The starting design was a 122-residue nanobody set against a MarR family transcriptional regulator from Deinococcus, with all three of its binding loops (CDRs) touching the target. All structures and binding effects here were computed, not measured, and may be mistaken.

Target: MSFPEAAPLPAATDLHAQPLRFLTAYWGVWQGLSGRANDRLGAHGLDLRSFIALSYVQGQPTSPGELARVLDVPKYEVTRILDRLTALGAITRDSDPANARSRRLDVTPSGRALWHAAVQTVTAVVGPALATLGPRVDPLTADLEHLAALTEDTP

Starting nanobody: QVQLQESGGGLVQAGGSLRLSCAASGNLFLVISMGWYRQAPGKEREFVASITRSGFALYADSVKGRFTISRDNAKNTVYLQMNSLKPEDTAVYYCAVRQVPPFSPSGRLTYWGQGTQVTVSS

Backbone model:
């Protein structure tokens, strides 16, 4: 009678197992949804960055410096985005003597209408994908918020 | 720009309680969490608590069990119930809102309130 064989060593890390599997899925969702949203926003003369910029200007007056921080892009890219939004008639730019540190950006009535249309476009991209998950959408969203909160350090 | 209005600070004796509130307005697009930080004289600002829209709360070890964070999503307002206060809780408490910049893997964007003084005597 022989003794039972020793338990096998733990399997080597599988590159398709956690946590790498999660990172791959996360990247795939972001890449897929953002790419599709960006393509569909083209019908409005927008891309995802200019839509986000417009969302900020529409919410309240803001500045090019604030947009550079929000979009995490260099100033020349902010200028390109603002030029496009101006050409669409969506924003105005002025020199504000009362604000020595930054220019004021304001949304126009047509810019607000454009923003509403763009929101509908983005939700039309994201909504059908979320619908495939049914009641799991809310807990999934909560879990993603949870992970985002855990991974952000305080200054 | 996000605007934050804090209230509820003040002077209280050790063992007492205070409730802070912070109402957020302005451009709340891409906000992931709201919370509280504090800064005592001569020290660096430190995390106290945060909460997501779905109600997931995080706490610093020093306040767990004594402080409770909650939020009212309809009012975009966050509350910090502070119980069993100690003199070492004395600090300026800052409301904070975290946004997630979608194109930067290293970016962070935090908006801060003006702060409210909490003083715990004895």
């Amino acid at each position: 009678m022989s003794f039972p064989e020793a338990a096998p060593l733990p399997a080597a890390t599988d590159l398709h197992a956690q946590p790498l599997r999660f990172l791959t899925a996360y990247w795939g969702v972001w890449q897929g949804l953002s790419g599709r949203a960006n393509d569909r926003l083209g019908a409005h003369g927008l891309d995802l960055r200019s839509f986000i910029a417009l969302s900020y200007v529409q919410g309240q007056p803001t500045s090019p410096g604030e947009l550079a921080r929000v979009l995490d892009v260099p100033k020349y890219e902010v200028t390109r985005i603002l030029d496009r939004l101006t050409a669409l008639g969506a924003i105005t730019r002025d020199s504000d003597p009362a604000n020595a540190r930054s220019r004021r950006l304001d949304v126009t009535p047509s810019g607000r209408a454009l923003w509403h249309a763009a929101v509908q476009t983005v939700t039309a991209v994201v909504g059908p994908a979320l619908a495939t998950l049914g009641p799991r959408v809310d807990p999934l969203t909560a879990d993603l918020e949870h992970l985002a909160a855990l991974t952000e350090d305080t200054p | 720009q996000v605007q934050l209005q804090e209230s509820g600070g003040g002077l209280v004796q050790a063992g007492g309680s205070l409730r802070l509130s912070c109402a957020a307005s302005g451009n709340l697009f891409l906000v992931i969490s709201m919370g509280w930080y504090r800064q005592a004289p001569g020290k660096e600002r430190e995390f106290v608590a945060s909460i997501t829209r779905s109600g997931f709360a995080l706490y610093a070890d020093s306040v767990k069990g004594r402080f409770t964070i909650s939020r009212d999503n309809a009012k975009n307002t966050v509350y910090l119930q502070m119980n069993s206060l100690k003199p070492e809780d004395t600090a300026v408490y800052y409301c904070a809102v975290r946004q997630v910049p979608p194109f930067s893997p290293s970016g962070r964007l935090t908006y801060w309130g003006q702060g409210t003084q909490v003083t715990v005597s004895s």

Residues are numbered sequentially along each chain, without an antibody numbering scheme. CDR1 touched the target around Tyr56, and CDR2 lay along its helix from Ala142 to Leu150. CDR3 reached from the target's Leu48 and Ile52 across Val70 and Asp72 to Glu152 and Asp153 in the tail. Each design below was compared with the parent sequence, meaning the best one up to that point.

The first mutation, S33Y, replaced a CDR1 serine that had no steady contact with the target. Predicted affinity was essentially unchanged. The tyrosine rested against the target's Ala149 and Glu152 and hydrogen-bonded to the glutamate, but these additions brought no clear benefit, and serine stayed.

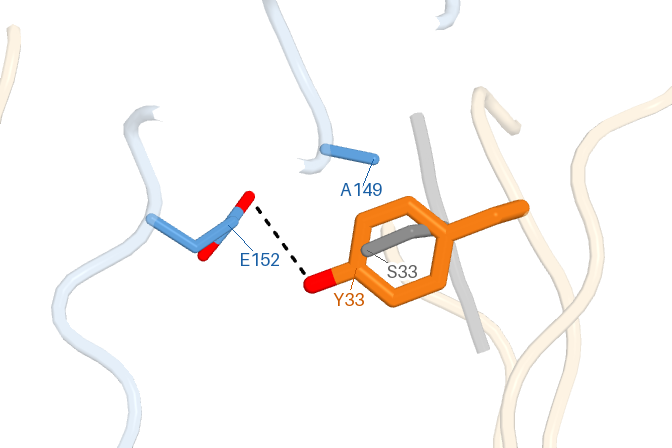
S33Y beside target Ala149 and Glu152, with the old side chain gray, the new one orange and target residues blue. Dashes in these pictures mark polar contacts in a single prediction; some don't hold up in repeat predictions, and the text doesn't count them.

In CDR3, R98K changed an arginine that formed a salt bridge with the target's Glu152. Again the predicted affinity held steady. Lysine hydrogen-bonded to the Glu152 backbone and paired with Asp153, suggesting that either positive side chain could serve this acidic tail. The parent kept arginine.

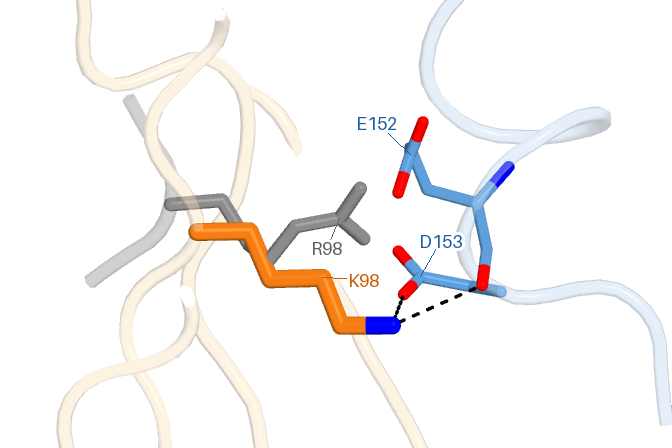
R98K with target Glu152 and Asp153.

P101R replaced a CDR3 proline that only grazed the target's Val70. Predicted affinity increased, and this design became the parent sequence. The arginine hydrogen-bonded to the backbone of the target's Arg69 and lay against Val70 and Asp72, while the binder's Ser106 also bonded to Asp72. The gain could reflect these contacts, or the freedom a loop acquires when proline's ring no longer restrains its backbone.

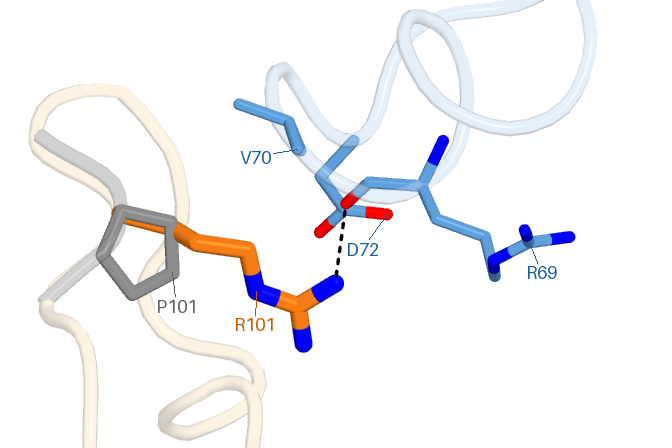
P101R with target Arg69, Val70 and Asp72.

Next came L58R, at a CDR2 leucine that sat against the target's Ala149 and Leu150. This increased predicted affinity, so it joined P101R in the parent sequence. Arginine still touched Ala149, now hydrogen-bonding to its backbone, and formed a salt bridge with Glu152. A long, positive side chain probably suited this spot because it could reach both the end of the helix and the acid beyond it.

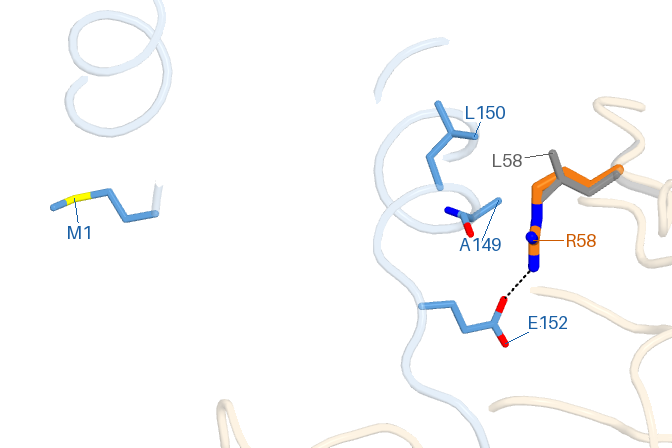
L58R with target Met1, Ala149, Leu150 and Glu152.

By now the binder's Arg98 paired with both Glu152 and Asp153 on the target, bonded to the Asp153 backbone and touched Pro155. With R98F, predicted affinity decreased. Phenylalanine only leaned on Glu152, and the binder's Arg108, Thr110 and Trp112 lost contacts with the tail. Without a positive charge here, the tail was apparently held less well. The mutation was dropped.

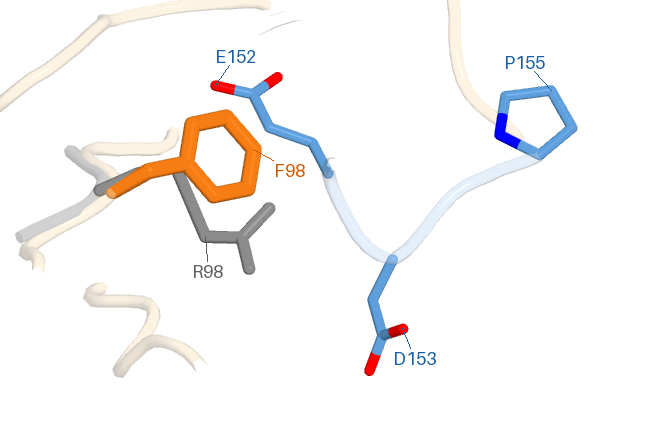
R98F with target Glu152, Asp153 and Pro155.

R101P put proline back in place of the arginine that met the target's Arg69, Val70 and Asp72. The decrease in predicted affinity was large, and arginine stayed. Proline touched only Val70, and the binder's Arg98 lost some of its hold on the tail. The reversal confirmed that proline was unfavorable in the model, without separating lost contacts from backbone restraint.

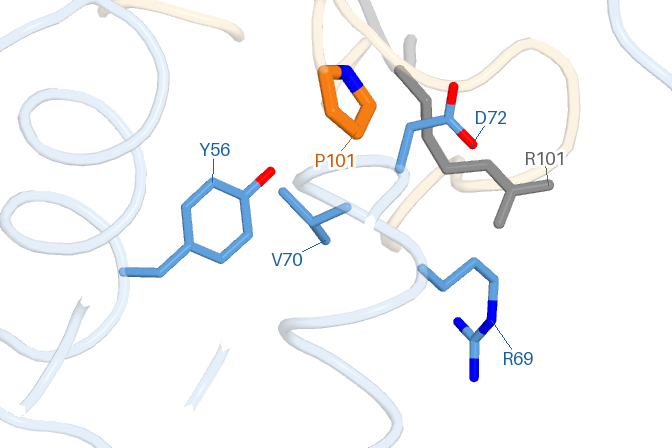
R101P with target Tyr56, Arg69, Val70 and Asp72.

R58Y exchanged the arginine linking the target's Ala149 and Glu152 for tyrosine. Predicted affinity decreased sharply, so the design was set aside. The ring settled against the target's His146 and Leu150, with neither the salt bridge nor the backbone hydrogen bond. Like leucine before it, tyrosine offered nonpolar packing where a charged tip seemed more valuable.

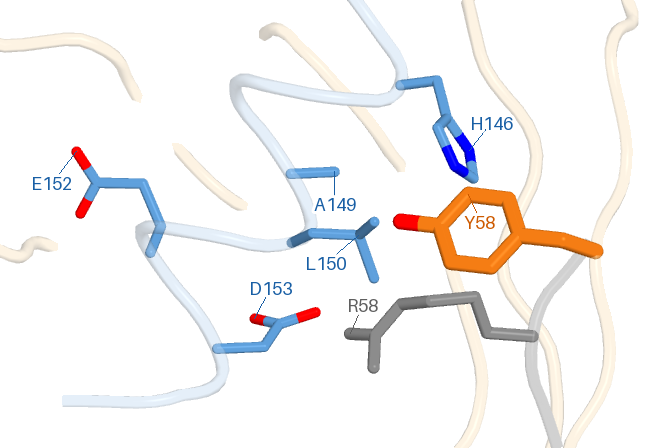
R58Y with target His146, Ala149, Leu150, Glu152 and Asp153.

The binder's Pro102 rested on the target's Ile52, and P102L made it a leucine. There was no appreciable change in predicted affinity. Leucine touched the same isoleucine, so either nonpolar side chain appeared adequate. Proline was retained.

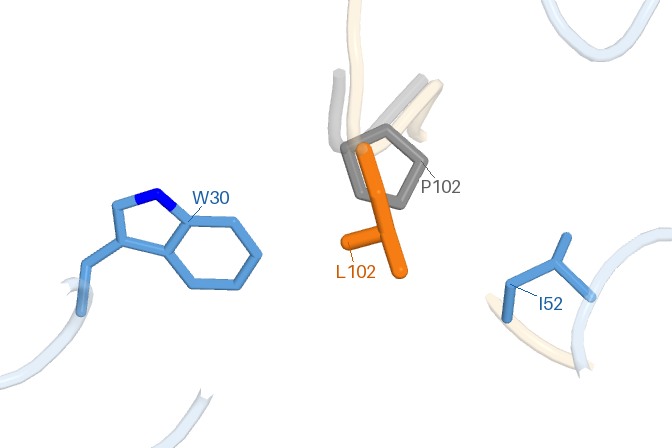
P102L with target Trp30 and Ile52.

R98E reversed the charge of the residue paired with the target's Glu152 and Asp153. A steep decrease in predicted affinity ruled it out. The nanobody adopted a different pose, in which the glutamate formed a salt bridge with the target's Arg69. Repulsion from the acidic tail plausibly disfavored the original arrangement.

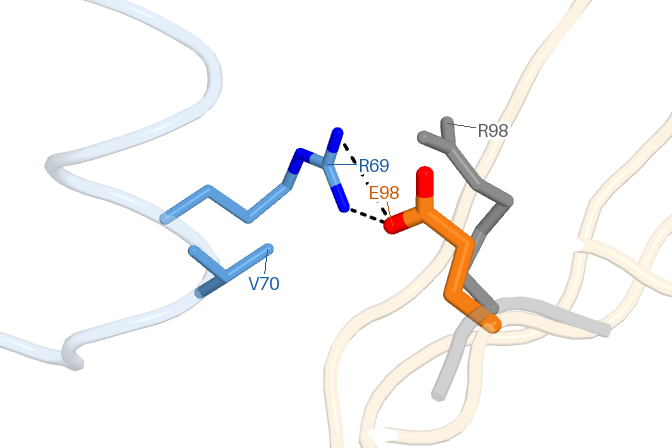
R98E with target Arg69 and Val70, showing the old binder laid onto the new pose.

S106D placed an acid where a CDR3 serine hydrogen-bonded to the target's Asp72. Predicted affinity stayed about level, and the parent sequence stood. The two aspartates sat close together, which is normally unfavorable, but the binder's Arg101 gained a salt bridge to Asp72 that may have offset the cost.

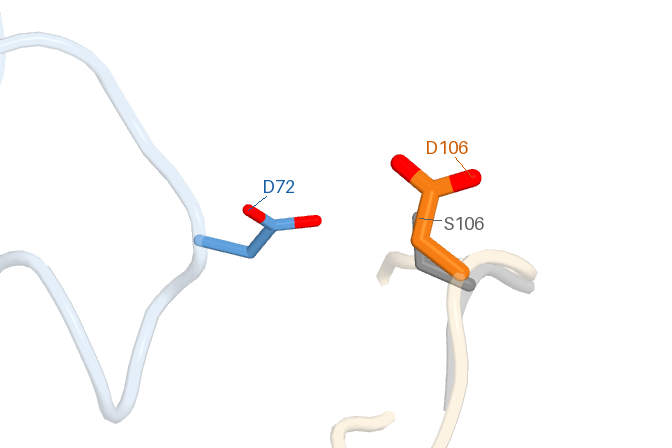
S106D with target Asp72.

The binder's Gln99 both touched and hydrogen-bonded to the target's Tyr56. Changing it with Q99W left predicted affinity much as it was. Tryptophan kept the packing without the hydrogen bond, perhaps compensating with its broader surface. It was not carried forward.

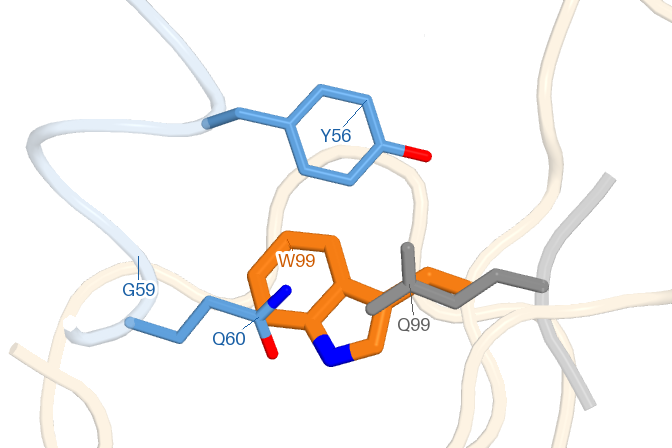
Q99W with target Tyr56, Gly59 and Gln60.

R98W brought a large aromatic group to the position whose arginine held the target's Glu152, Asp153 and Pro155. Predicted affinity decreased, and the parent was kept. Tryptophan lay against the target's Ala148 and Glu152 but could form no salt bridges. As with phenylalanine, added surface seemed an incomplete substitute for charge.

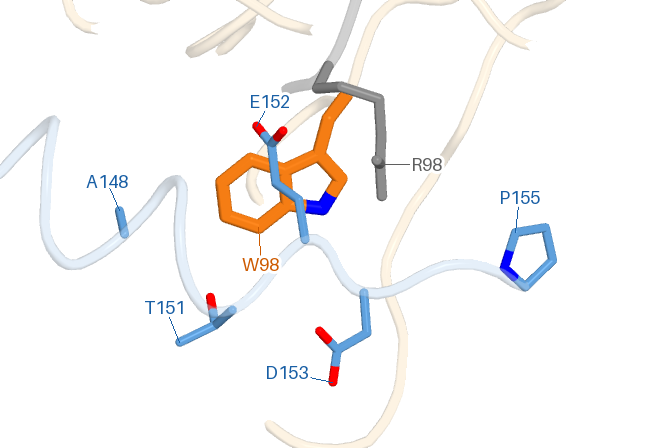
R98W with target Ala148, Thr151, Glu152, Asp153 and Pro155.

R98A cut that same tail-binding arginine down to a methyl group. This time predicted affinity decreased greatly. Alanine hardly reached the target's Glu152, and the binder's Arg108 and Thr110 lost tail contacts too. The aromatic replacements had cost less, suggesting that bulk helped somewhat even without charge. Arginine remained.

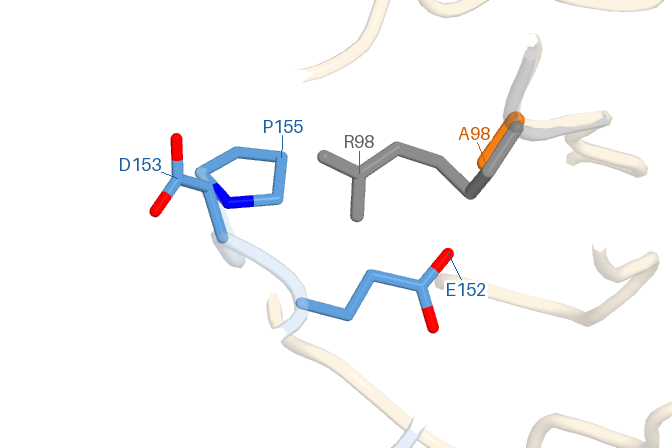
R98A with target Glu152, Asp153 and Pro155.

S106T added a methyl group to the serine bonded to the target's Asp72. The predicted affinity hardly moved. Threonine's hydroxyl made the same hydrogen bond, and the methyl offered no evident reason to replace serine.

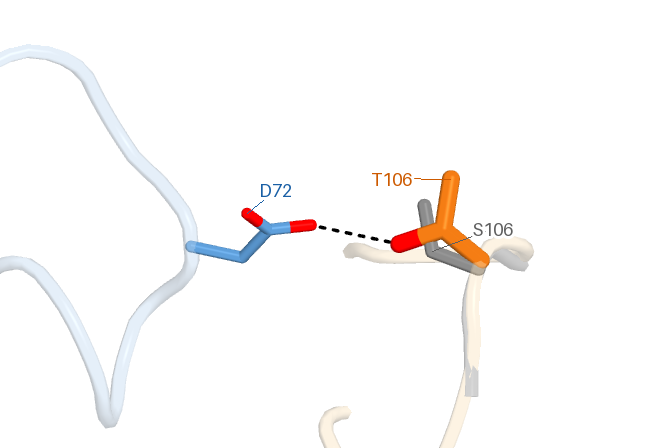
S106T with target Asp72.

In CDR2, F56E replaced a phenylalanine that covered the target's His146, Ala149 and Leu150. Predicted affinity showed a large decrease, and the mutation was discarded. Glutamate found no steady partner, the pose shifted, and the binder's Arg98 lost its salt bridge to Glu152. This largely nonpolar helix face probably needed a hydrophobic cover, though the added negative charge may also have hurt.

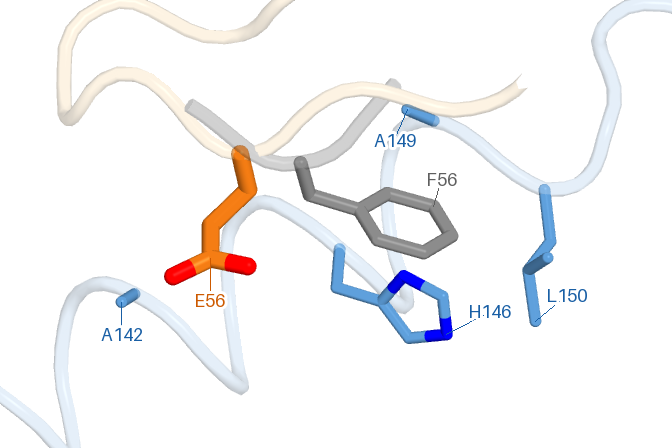
F56E with target Ala142, His146, Ala149 and Leu150.

S33E altered the CDR1 serine, which in this parent just brushed the target's Glu152. It decreased predicted affinity and was not kept. The glutamate touched the target's Ala149 but sat near Glu152, and the binder's Arg98 and Arg108 lost their bonds to Asp153. Since neutral tyrosine had been tolerated in the starting design, charge repulsion was a likelier cause than size.

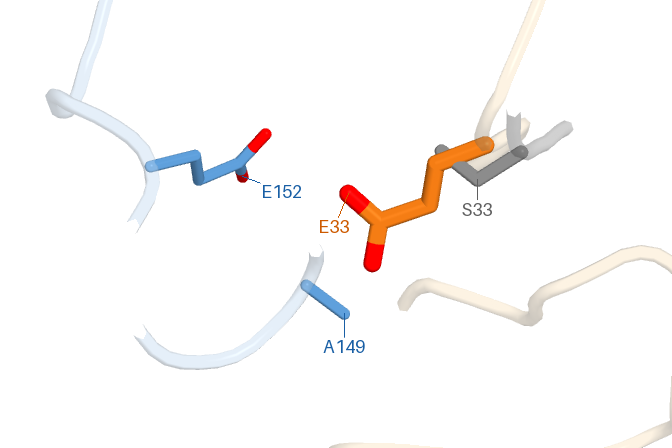
S33E with target Ala149 and Glu152.

L30R changed a CDR1 leucine with only glancing contact to the target's Ile52 and Tyr56. Predicted affinity decreased substantially, so leucine stayed. Arginine scarcely touched Tyr56, and the binder's Asn27 and Gln99 lost interactions with that tyrosine. Position 30's own contacts did not explain so large an effect, which may have come from disturbing its neighbors.

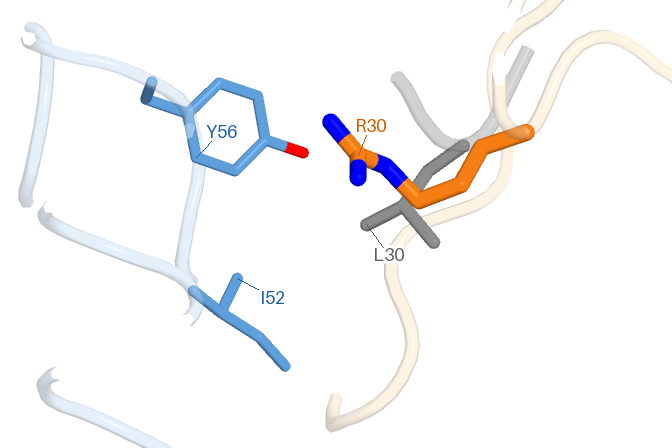
L30R with target Ile52 and Tyr56.

R101A shortened the arginine that met the target's Arg69, Val70 and Asp72. Predicted affinity was about the same, and the parent was retained. Alanine touched only Val70, while the pose shifted and the binder's Gln1 and Val2 made backbone hydrogen bonds with the target's Gln58 and Gly59. Because alanine matched arginine, the earlier gain may have come mostly from removing proline, although the shifted pose left that uncertain.

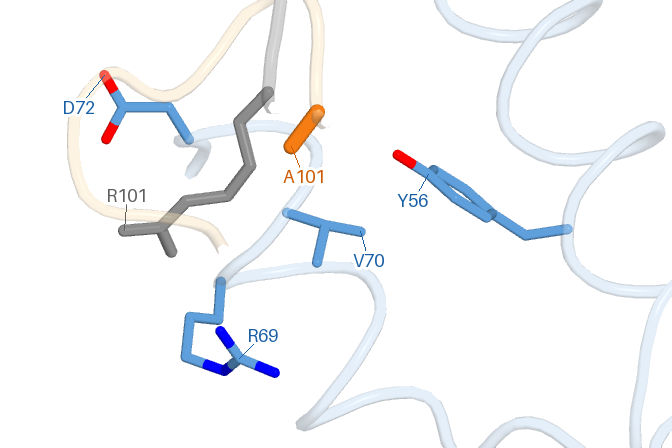
R101A with target Tyr56, Arg69, Val70 and Asp72.

The best design overall carried P101R and L58R. Its predicted affinity was much higher than that of the starting nanobody, and its interface was modelled with moderate confidence.

Final nanobody: QVQLQESGGGLVQAGGSLRLSCAASGNLFLVISMGWYRQAPGKEREFVASITRSGFARYADSVKGRFTISRDNAKNTVYLQMNSLKPEDTAVYYCAVRQVRPFSPSGRLTYWGQGTQVTVSS

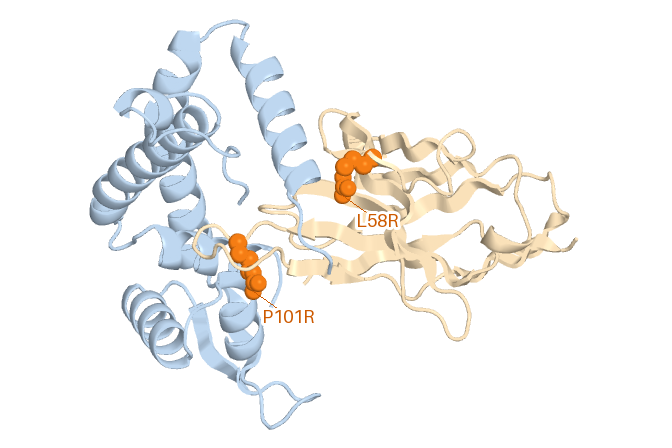
The final complex, with the target pale blue, the binder pale orange and side chains that differ from the start as orange spheres.

For this target, the predictions favor long, positive side chains facing the acidic tail at Glu152 and Asp153. That means arginine at binder position 58 and arginine at 98, where lysine also served in the starting design. They favor a hydrophobic ring at binder position 56 to cover the target's His146, Ala149 and Leu150, and arginine or alanine over proline at 101. The binder's Phe103 also sat among the target's Trp30, Leu48, Arg49 and Ile52, but its contribution was never tested.

Binder positions 99, 102 and 106 accepted the replacements tried, without gaining from them. The predictions argue against glutamate at 33, 56 or 98, against the uncharged residues tried at 58 and 98, and against replacing the binder's Leu30 with arginine. Positive charge was favored where it had an acidic partner within reach.